Student: The target is a barstar (barnase inhibitor) domain-containing protein from Actinomycetes.

Target sequence: MIDFTSPGGPWVHEVEQATVNQLLAPIESADGMVTRFDGRRMRTLDALFQEYVREFMLPEYFGWNWPAFDECMTDLEWMPAKRYLTIVDHAGEVLKEDLGELPTYLRQMEDIGRHWSRAFALGPDWGGGEVPYHTVLVRAD

Starting binder: EPLTREESEEVQRLFREDFIERNPERFAEAYRERGVDPDSPEADDVYQDLFAKSYGEQKDDLHRRFDELVEEVAEARDQ

The predicted pose of the binder on its target:
Amino acid sequence: MIDFTSPGGPWVHEVEQATVNQLLAPIESADGMVTRFDGRRMRTLDALFQEYVREFMLPEYFGWNWPAFDECMTDLEWMPAKRYLTIVDHAGEVLKEDLGELPTYLRQMEDIGRHWSRAFALGPDWGGGEVPYHTVLVRAD
Amino acid sequence: EPLTREESEEVQRLFREDFIERNPERFAEAYRERGVDPDSPEADDVYQDLFAKSYGEQKDDLHRRFDELVEEVAEARDQ
Repeated sequence: MIDFTSPGGPWVHEVEQATVNQLLAPIESADGMVTRFDGRRMRTLDALFQEYVREFMLPEYFGWNWPAFDECMTDLEWMPAKRYLTIVDHAGEVLKEDLGELPTYLRQMEDIGRHWSRAFALGPDWGGGEVPYHTVLVRAD
Repeated sequence: EPLTREESEEVQRLFREDFIERNPERFAEAYRERGVDPDSPEADDVYQDLFAKSYGEQKDDLHRRFDELVEEVAEARDQ
């Protein structure tokens, strides 16, 4: 069983649809921020960033590039949580029209999870530090 | 249809303005307590702090407001 409450890696997980249904039933709502994306809305890089802007309410200074994405997603001062879980449905559609960016997305989400796992001296809204951040890529049939 | 990048940036700007306008006493008090000029770059720190407090209490309402602005911007594209 994957433990999304653990800050340790790996931080990016690929699962089948049937598996995610089993995983989600017991972890509904606990003590964190669960974000759910539809990969069919994320077929280009700008569309992917658009979904993150919406769900994480990224600030207006977000620069719509990978370094800006990393900076915002390792900050999240406007949305503190004791843990983060991102679920991407229809993951096979992600960046389908910009496939050259897909390896970067996967590395970024792994690096973001690693960053949060080593977070230090965070305030009480983050539970003090070592925040789990996992990303679950759901394959649809 | 998804928003263009420019439309998404407009939504982000409108959302910030809307949040400030809906909480004028809280922002005025916070600026005064911290000695921050509302027109200075330091005003952004005030925004982030107040938004974080509101998000924990009102996240469904804040996302609903964001989605409403998305619809308004999308509807305004009929030019």

Tutor: None of these binders has been made or tested, so every structure and outcome here is a prediction.

Student: The first variant changes the binder with T4Q and R5L. Loop residue Thr4 has no steady contact, while Arg5, in helix 1, packs on the target's Trp64 and hydrogen-bonds to its Gly63 backbone. What happens?

Tutor: Predicted binding is weaker, and the binder has no reliable placement. Leucine cannot make arginine's side-chain hydrogen bond, which may matter, though Gln4 could contribute. The starting binder remains the parent sequence.

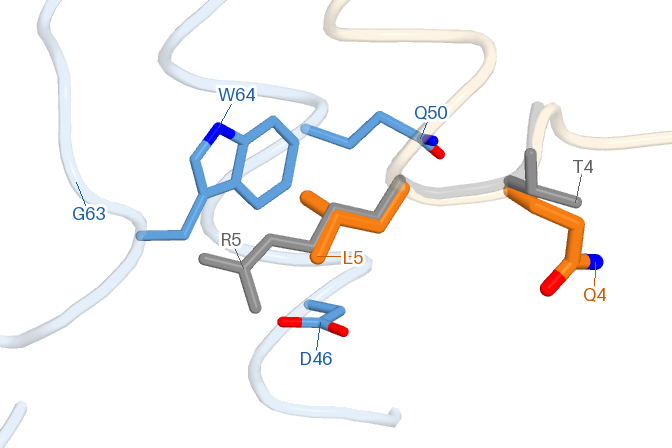
T4Q and R5L overlaid on the parent's pose near target Asp46, Gln50, Gly63 and Trp64, with old side chains gray, new ones orange and target residues blue. The close-ups each come from a single predicted structure, whose polar contacts are dashed; the discussion ignores those that don't recur across predictions.

Student: What about H63Q and D67E in helix 3? His63 rests against the target's Glu55 and Met57, and Asp67 forms a salt bridge with its Arg54.

Tutor: The modelled interface deteriorates sharply, leaving the pose uncertain. Glutamate keeps the charge but reaches farther, and glutamine lacks histidine's ring, so either might spoil a close fit.

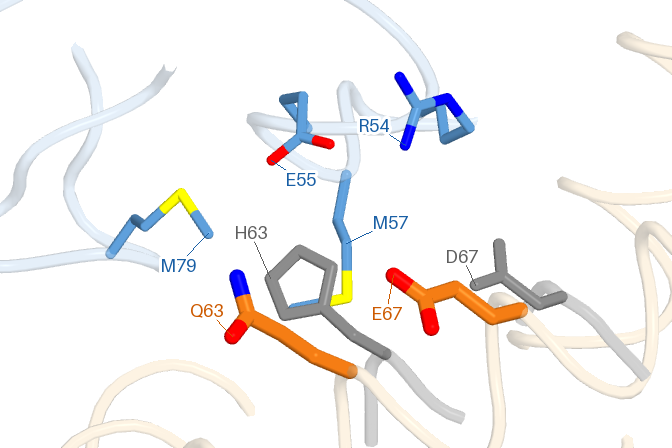
H63Q and D67E beside target Arg54, Glu55 and Met57.

Student: And H63K with F66E? Along with His63, this replaces Phe66, which lies against the target's Arg54 and Met57.

Tutor: The pair is predicted to be damaging, with no dependable pose. The new charges look complementary to the target's Glu55 and Arg54, but losing both rings around its nonpolar Met57 may cost more than they offer.

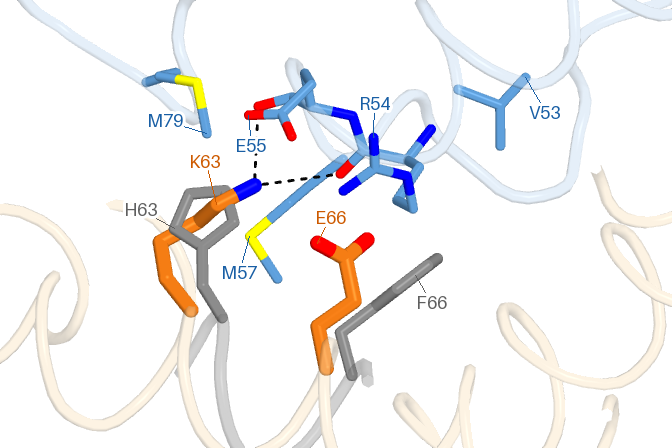
H63K and F66E near target Arg54, Glu55 and Met57.

Student: Suppose D67E, at the bridge to the target's Arg54, comes with F51L. Phe51, also in helix 3, contacts the target's Met57 and Trp78.

Tutor: Predicted binding is much weaker, and no clear placement emerges. Leucine may cover that hydrophobic patch less fully. Both variants containing Glu67 fare badly, but neither isolates it.

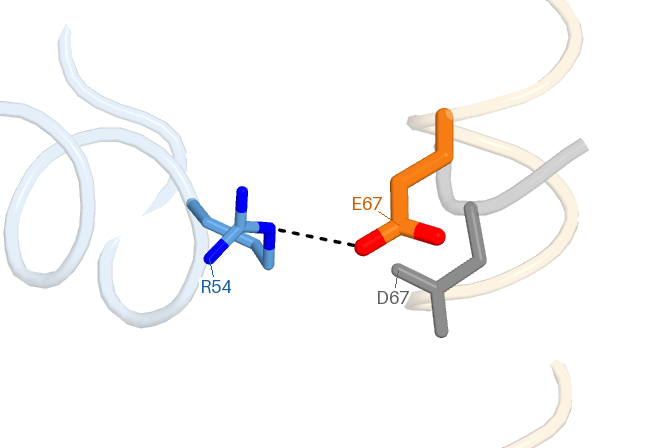
D67E beside target Arg54.

Student: How do R16F and Q48A fare? Arg16 in helix 1 only grazes the target's Glu60, and Gln48 in helix 3 hydrogen-bonds to its Tyr61.

Tutor: The modelled interface improves, and this becomes the parent sequence. Phe16 packs on the target's Glu60, and Ala48 on its Glu77 and Trp78. The binder's Gln12 gains a hydrogen bond to target Trp64, although binder Asp45 now sits near the like-charged target Glu77. Added packing may explain the gain, but neither change can take sole credit.

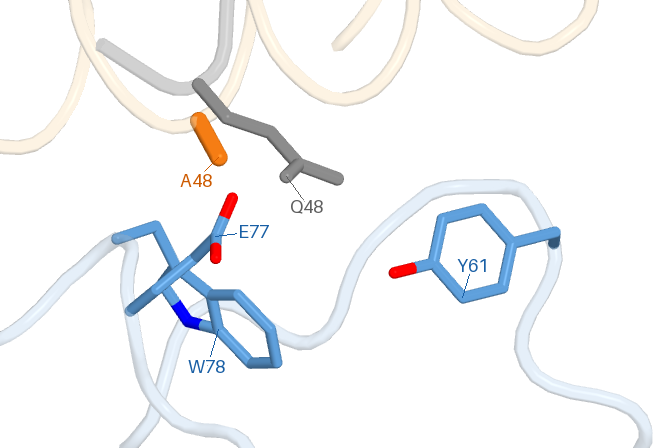
Q48A near target Tyr61, Glu77 and Trp78.

Student: What follows from F16W and Y55H? Phe16 leans on the target's Glu60, and Tyr55 in helix 3 on its Met79.

Tutor: Together they are predicted to be damaging. Trp16 spreads over the target's Pro59, Glu60 and Tyr61, His55 still meets its Met79, and binder Arg13 reaches its Glu60. These contacts don't explain the decline, though the smaller, more polar histidine may suit methionine less well.

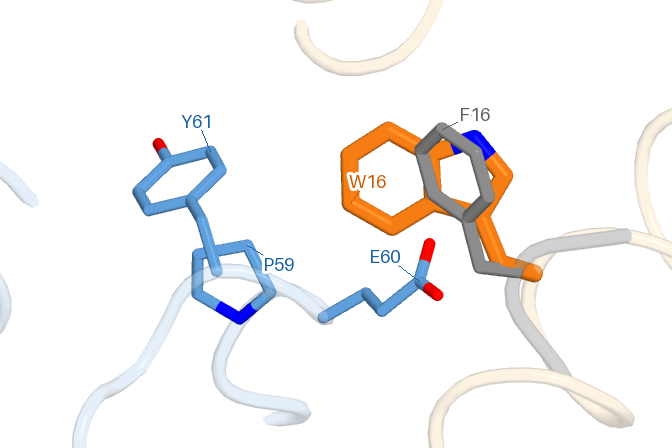
F16W near target Pro59, Glu60 and Tyr61.

Student: Consider E9K and D44F. Glu9 in helix 1 touches the target's Trp64, and Asp44 in helix 3 its Tyr61.

Tutor: Predicted binding falls steeply, and the binder's position is unresolved. Reversing one charge and replacing another with a bulky ring could disturb either contact, but the cause is unclear.

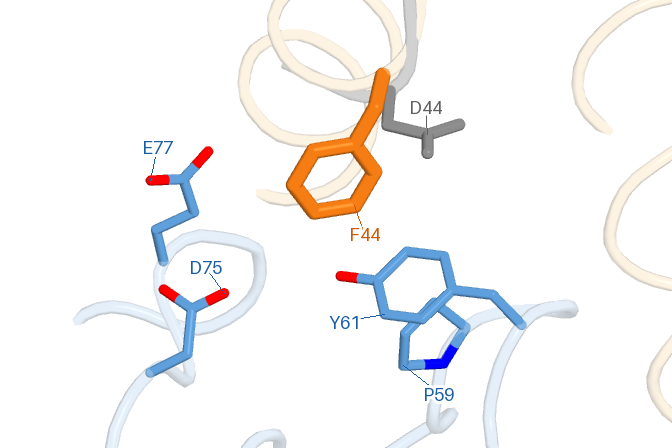
D44F overlaid on the parent's pose near target Pro59, Tyr61, Asp75 and Glu77.

Student: What does A52K do alone? Ala52, in helix 3, sits against the target's Trp78 and Pro80.

Tutor: It is predicted to be severely damaging, with no trustworthy pose. Alanine's methyl group probably lets the helix lie close to those rings, where a long, charged lysine would have little room.

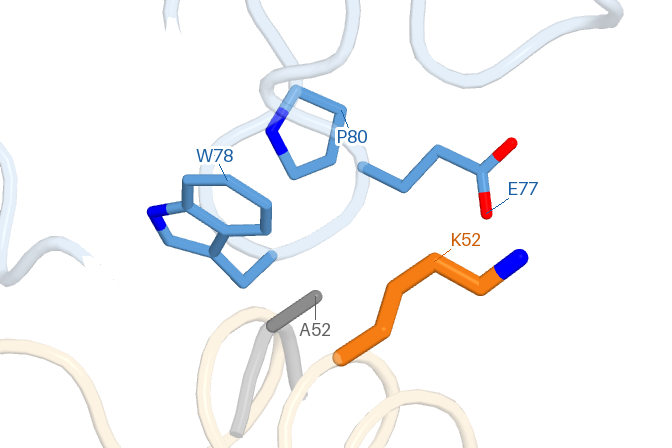
A52K near target Glu77, Trp78 and Pro80.

Student: Take Q12R with F66A. Gln12 in helix 1 touches the target's Val53 and Trp64, and hydrogen-bonds to that tryptophan and the Leu58 and Pro59 backbone. Phe66 covers the target's Val53, Arg54 and Met57.

Tutor: The modelled interface deteriorates greatly, and the placement becomes doubtful. Arginine probably cannot reproduce the geometry of glutamine's amide, and alanine removes most of a packing surface. Either could be responsible.

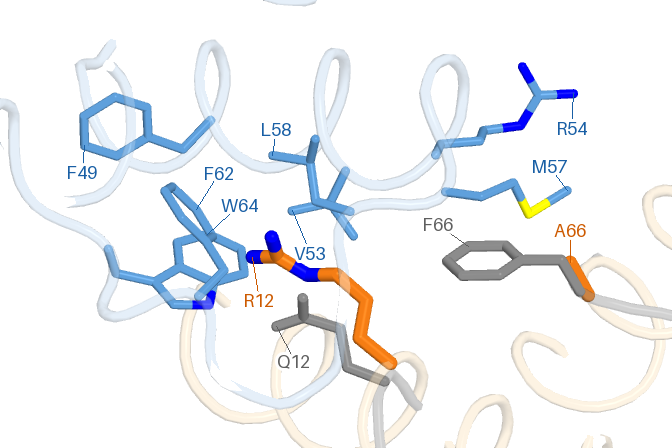
Q12R and F66A overlaid on the parent's pose near target Val53, Arg54, Met57, Leu58 and Trp64.

Student: And F16R with L62F? Phe16 contacts the target's Glu60, while Leu62 in helix 3 just brushes its Met57.

Tutor: Predicted binding is weaker. The binder adopts another pose, in which neither new residue holds a steady contact. The larger Phe62 might drive that shift, but this pair cannot establish it.

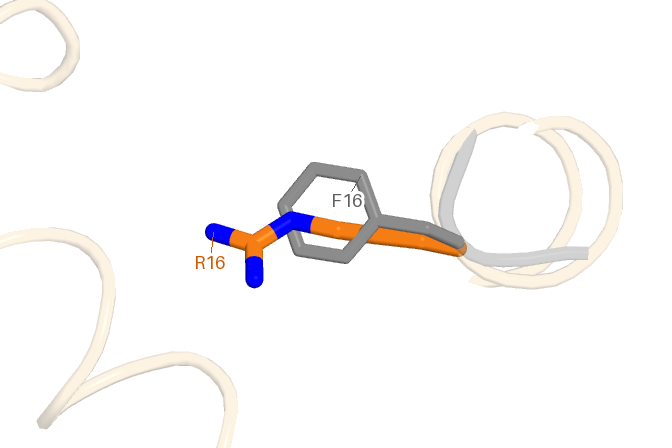
F16R with the parent overlaid on the variant's pose, and no target residue close enough to be drawn.

Student: What of F15W and D67Y? Phe15 in helix 1 packs on the target's Met57, and Asp67 pairs with its Arg54.

Tutor: These are predicted to be highly damaging. In an altered pose, Trp15 touches the target's Met57 and Trp78 and hydrogen-bonds to the latter's backbone, while Tyr67 bonds to its Val53 backbone. The new contacts apparently cannot make up for the original arrangement and its salt bridge.

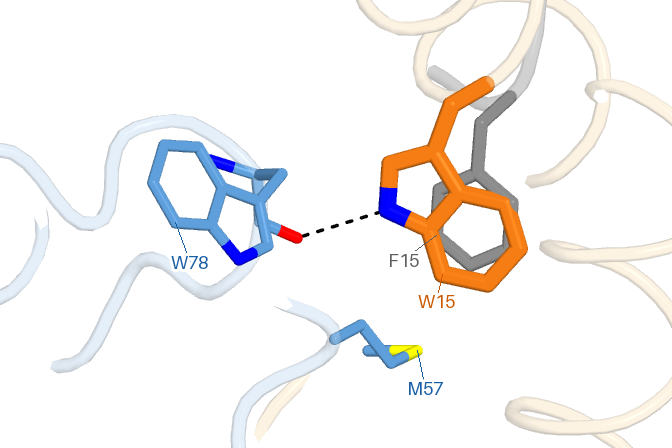
F15W near target Met57 and Trp78, with the parent overlaid on the variant's pose.

Student: How about S8M? Ser8 in helix 1 hydrogen-bonds to the target's Gln50 and touches its Trp64.

Tutor: This change is predicted to be advantageous and joins the parent sequence. Met8 packs on the target's Gln50, Val53 and Trp64, probably filling a largely nonpolar space that serine leaves open. Nearby, the binder's Leu3 backbone, Glu9 and Arg13 gain interactions with target Gln50, Trp64 and Glu60, respectively. Binder Arg5 loses its packing on target Asp46, and binder Gln12 its hydrogen bond to target Trp64.

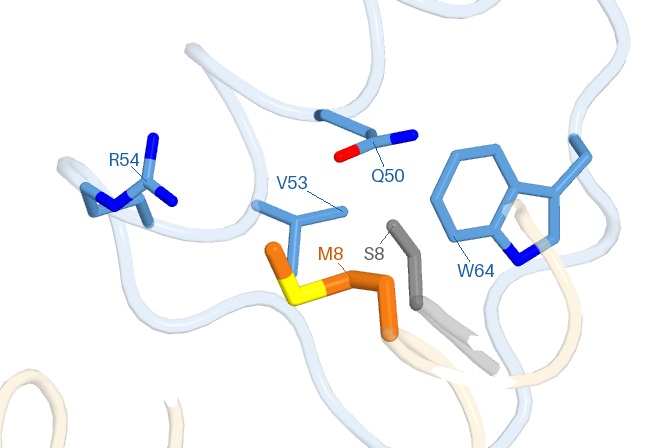
S8M among target Gln50, Val53, Arg54 and Trp64.

Student: What happens with Q12Y and H63Q? Gln12 touches the target's Val53 and Glu60 and bonds to its Leu58 and Pro59 backbone. His63 lies on the target's Glu55 and Met57.

Tutor: Predicted binding is far weaker, and the pose shifts. Tyr12 hydrogen-bonds to the target's Met57 backbone and packs on its Pro59 and Trp78, while Gln63 bonds to its Arg54 backbone. Tyrosine may be too large for glutamine's niche, although H63Q also appears in an earlier unfavorable pair.

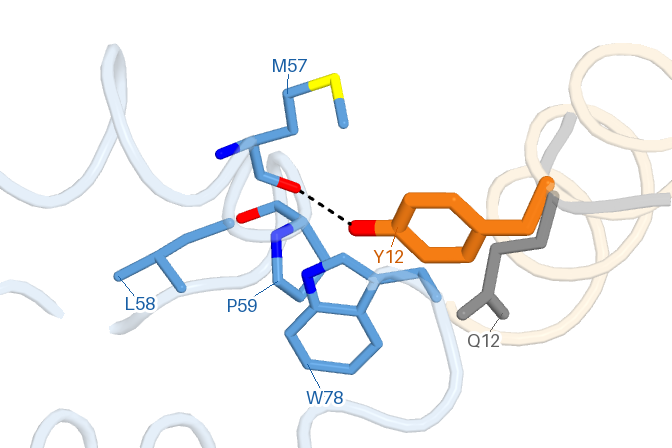
Q12Y near target Met57, Leu58, Pro59 and Trp78, with the parent overlaid on the variant's pose.

Student: And T4S with F51Y? Thr4 makes only glancing contact with the target's Gln50, whereas Phe51 packs on its Met57 and Trp78.

Tutor: The modelled interface deteriorates badly, with no convincing placement. Tyrosine may push a hydroxyl into a snug nonpolar site, though a contribution from Ser4 cannot be excluded.

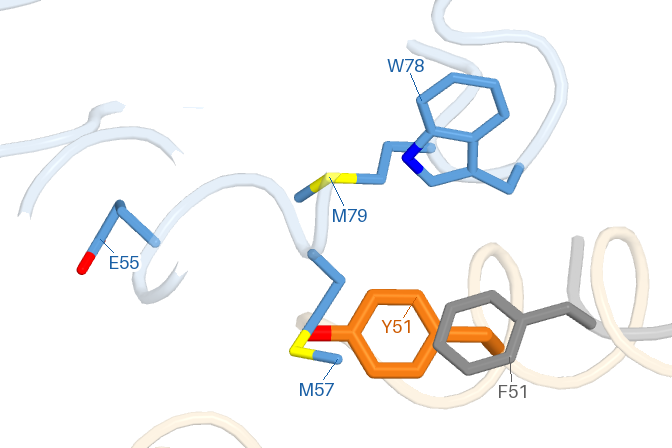
F51Y near target Glu55, Met57, Trp78 and Met79.

Student: What do R13H and A48K bring? Arg13 in helix 1 rests on the target's Glu60, and Ala48 on its Glu77.

Tutor: Predicted binding is stronger, so both enter the parent sequence. His13 packs on and hydrogen-bonds to the target's Glu60. Lys48 forms salt bridges with the target's Asp75 and Glu77, hydrogen-bonds to its Tyr61 and packs on its Trp78. Binder Glu9 loses its hydrogen bond to target Trp64. Lysine seems well matched to this acidic patch, but His13 may share the credit.

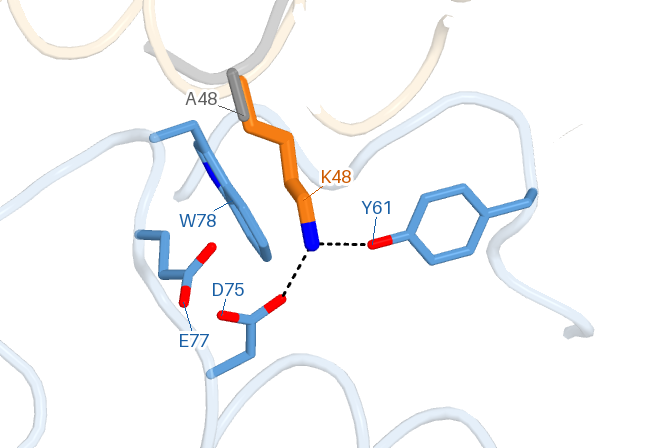
A48K among target Tyr61, Asp75, Glu77 and Trp78.

Student: Suppose E9M accompanies F16R. Glu9 packs on the target's Trp64, and Phe16 now hardly reaches its Glu60.

Tutor: The modelled interface improves, and both are carried forward. Met9 lies on the target's Trp64, plausibly a better partner for its ring, and Arg16 packs and forms a salt bridge with its Glu60. Binder Arg5 gains a bridge to target Asp46, while binder Leu62 leaves target Met57. F16R also appears in an unfavorable variant with L62F, so its value may depend on its surroundings.

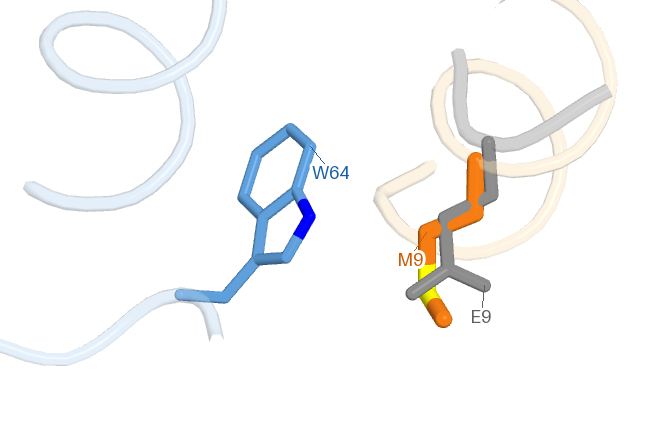
E9M beside target Trp64.

Student: How do K48N and F66W compare? Lys48 engages the target's Tyr61, Asp75, Glu77 and Trp78, and Phe66 its Val53, Arg54 and Met57.

Tutor: They are predicted to be damaging. Asn48 keeps the contacts with target Tyr61 and Trp78 but loses both salt bridges, and Trp66 touches the same residues as phenylalanine. The missing charge is the likelier cause, though tryptophan's bulk could matter.

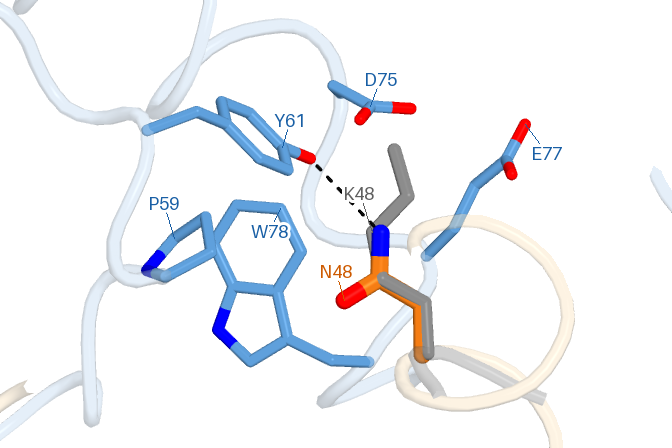
K48N near target Tyr61, Asp75, Glu77 and Trp78.

Student: What about D67W alone, replacing the aspartate that pairs with the target's Arg54?

Tutor: Predicted binding is much weaker. Trp67 packs on that arginine, and binder Gln12 and Leu62 regain contact with target Glu60 and Met57, respectively, but the salt bridge is gone. Since the variants with glutamate or tyrosine also fare badly, this site seems to favor a short acidic side chain.

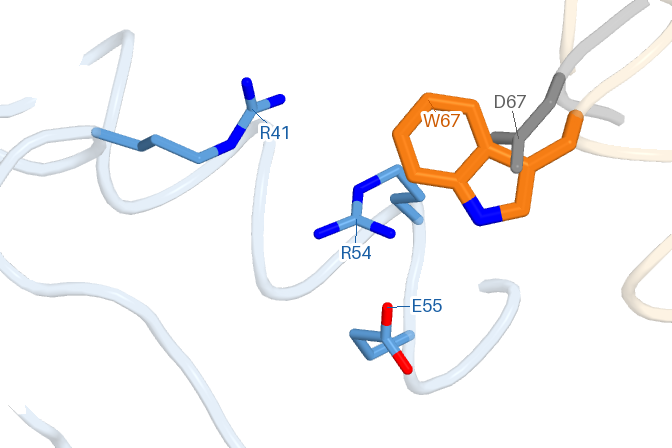
D67W near target Arg41, Arg54 and Glu55.

Student: Which design comes out best overall?

Tutor: The one carrying S8M, E9M, R13H and Q48K, with position 16 back to arginine. Its modelled interface is confident, and its predicted binding is far stronger than the starting binder's.

Final binder: EPLTREEMMEVQHLFREDFIERNPERFAEAYRERGVDPDSPEADDVYKDLFAKSYGEQKDDLHRRFDELVEEVAEARDQ

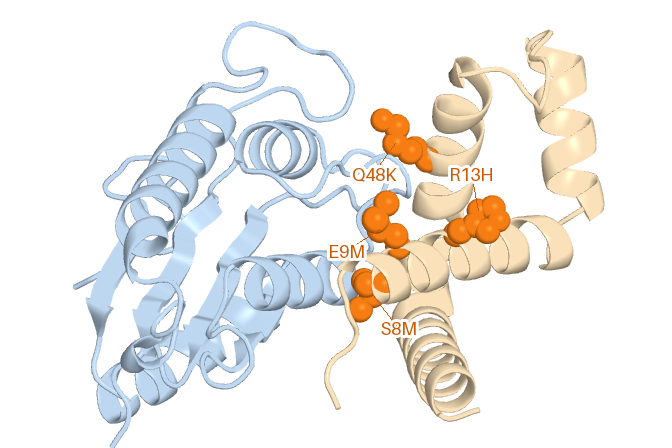
The whole final complex, with the target pale blue, the binder pale orange and side chains that differ from the start as orange spheres.

Student: So what does this target want from a binder?

Tutor: The predictions favor a nonpolar center bordered by well-placed polar groups. The binder's Phe15, Phe51, Tyr55, His63 and Phe66 surround the target's Met57, small Ala52 fits against its Trp78 and Pro80, and Met8 and Met9 cover its Trp64. Binder Gln12 supplies an amide for the target's Leu58 and Pro59 backbone.

Around these, the predictions favor complementary partners: binder Asp67 for target Arg54, Lys48 for target Asp75 and Glu77, Arg5 for target Asp46, and His13 and Arg16 for target Glu60.

The clearest things to avoid are lysine at binder position 52 and tryptophan at 67, each predicted to be severely damaging alone. Paired changes also argue, less directly, against replacing Gln12 or altering the size or polarity of the rings around the target's Met57.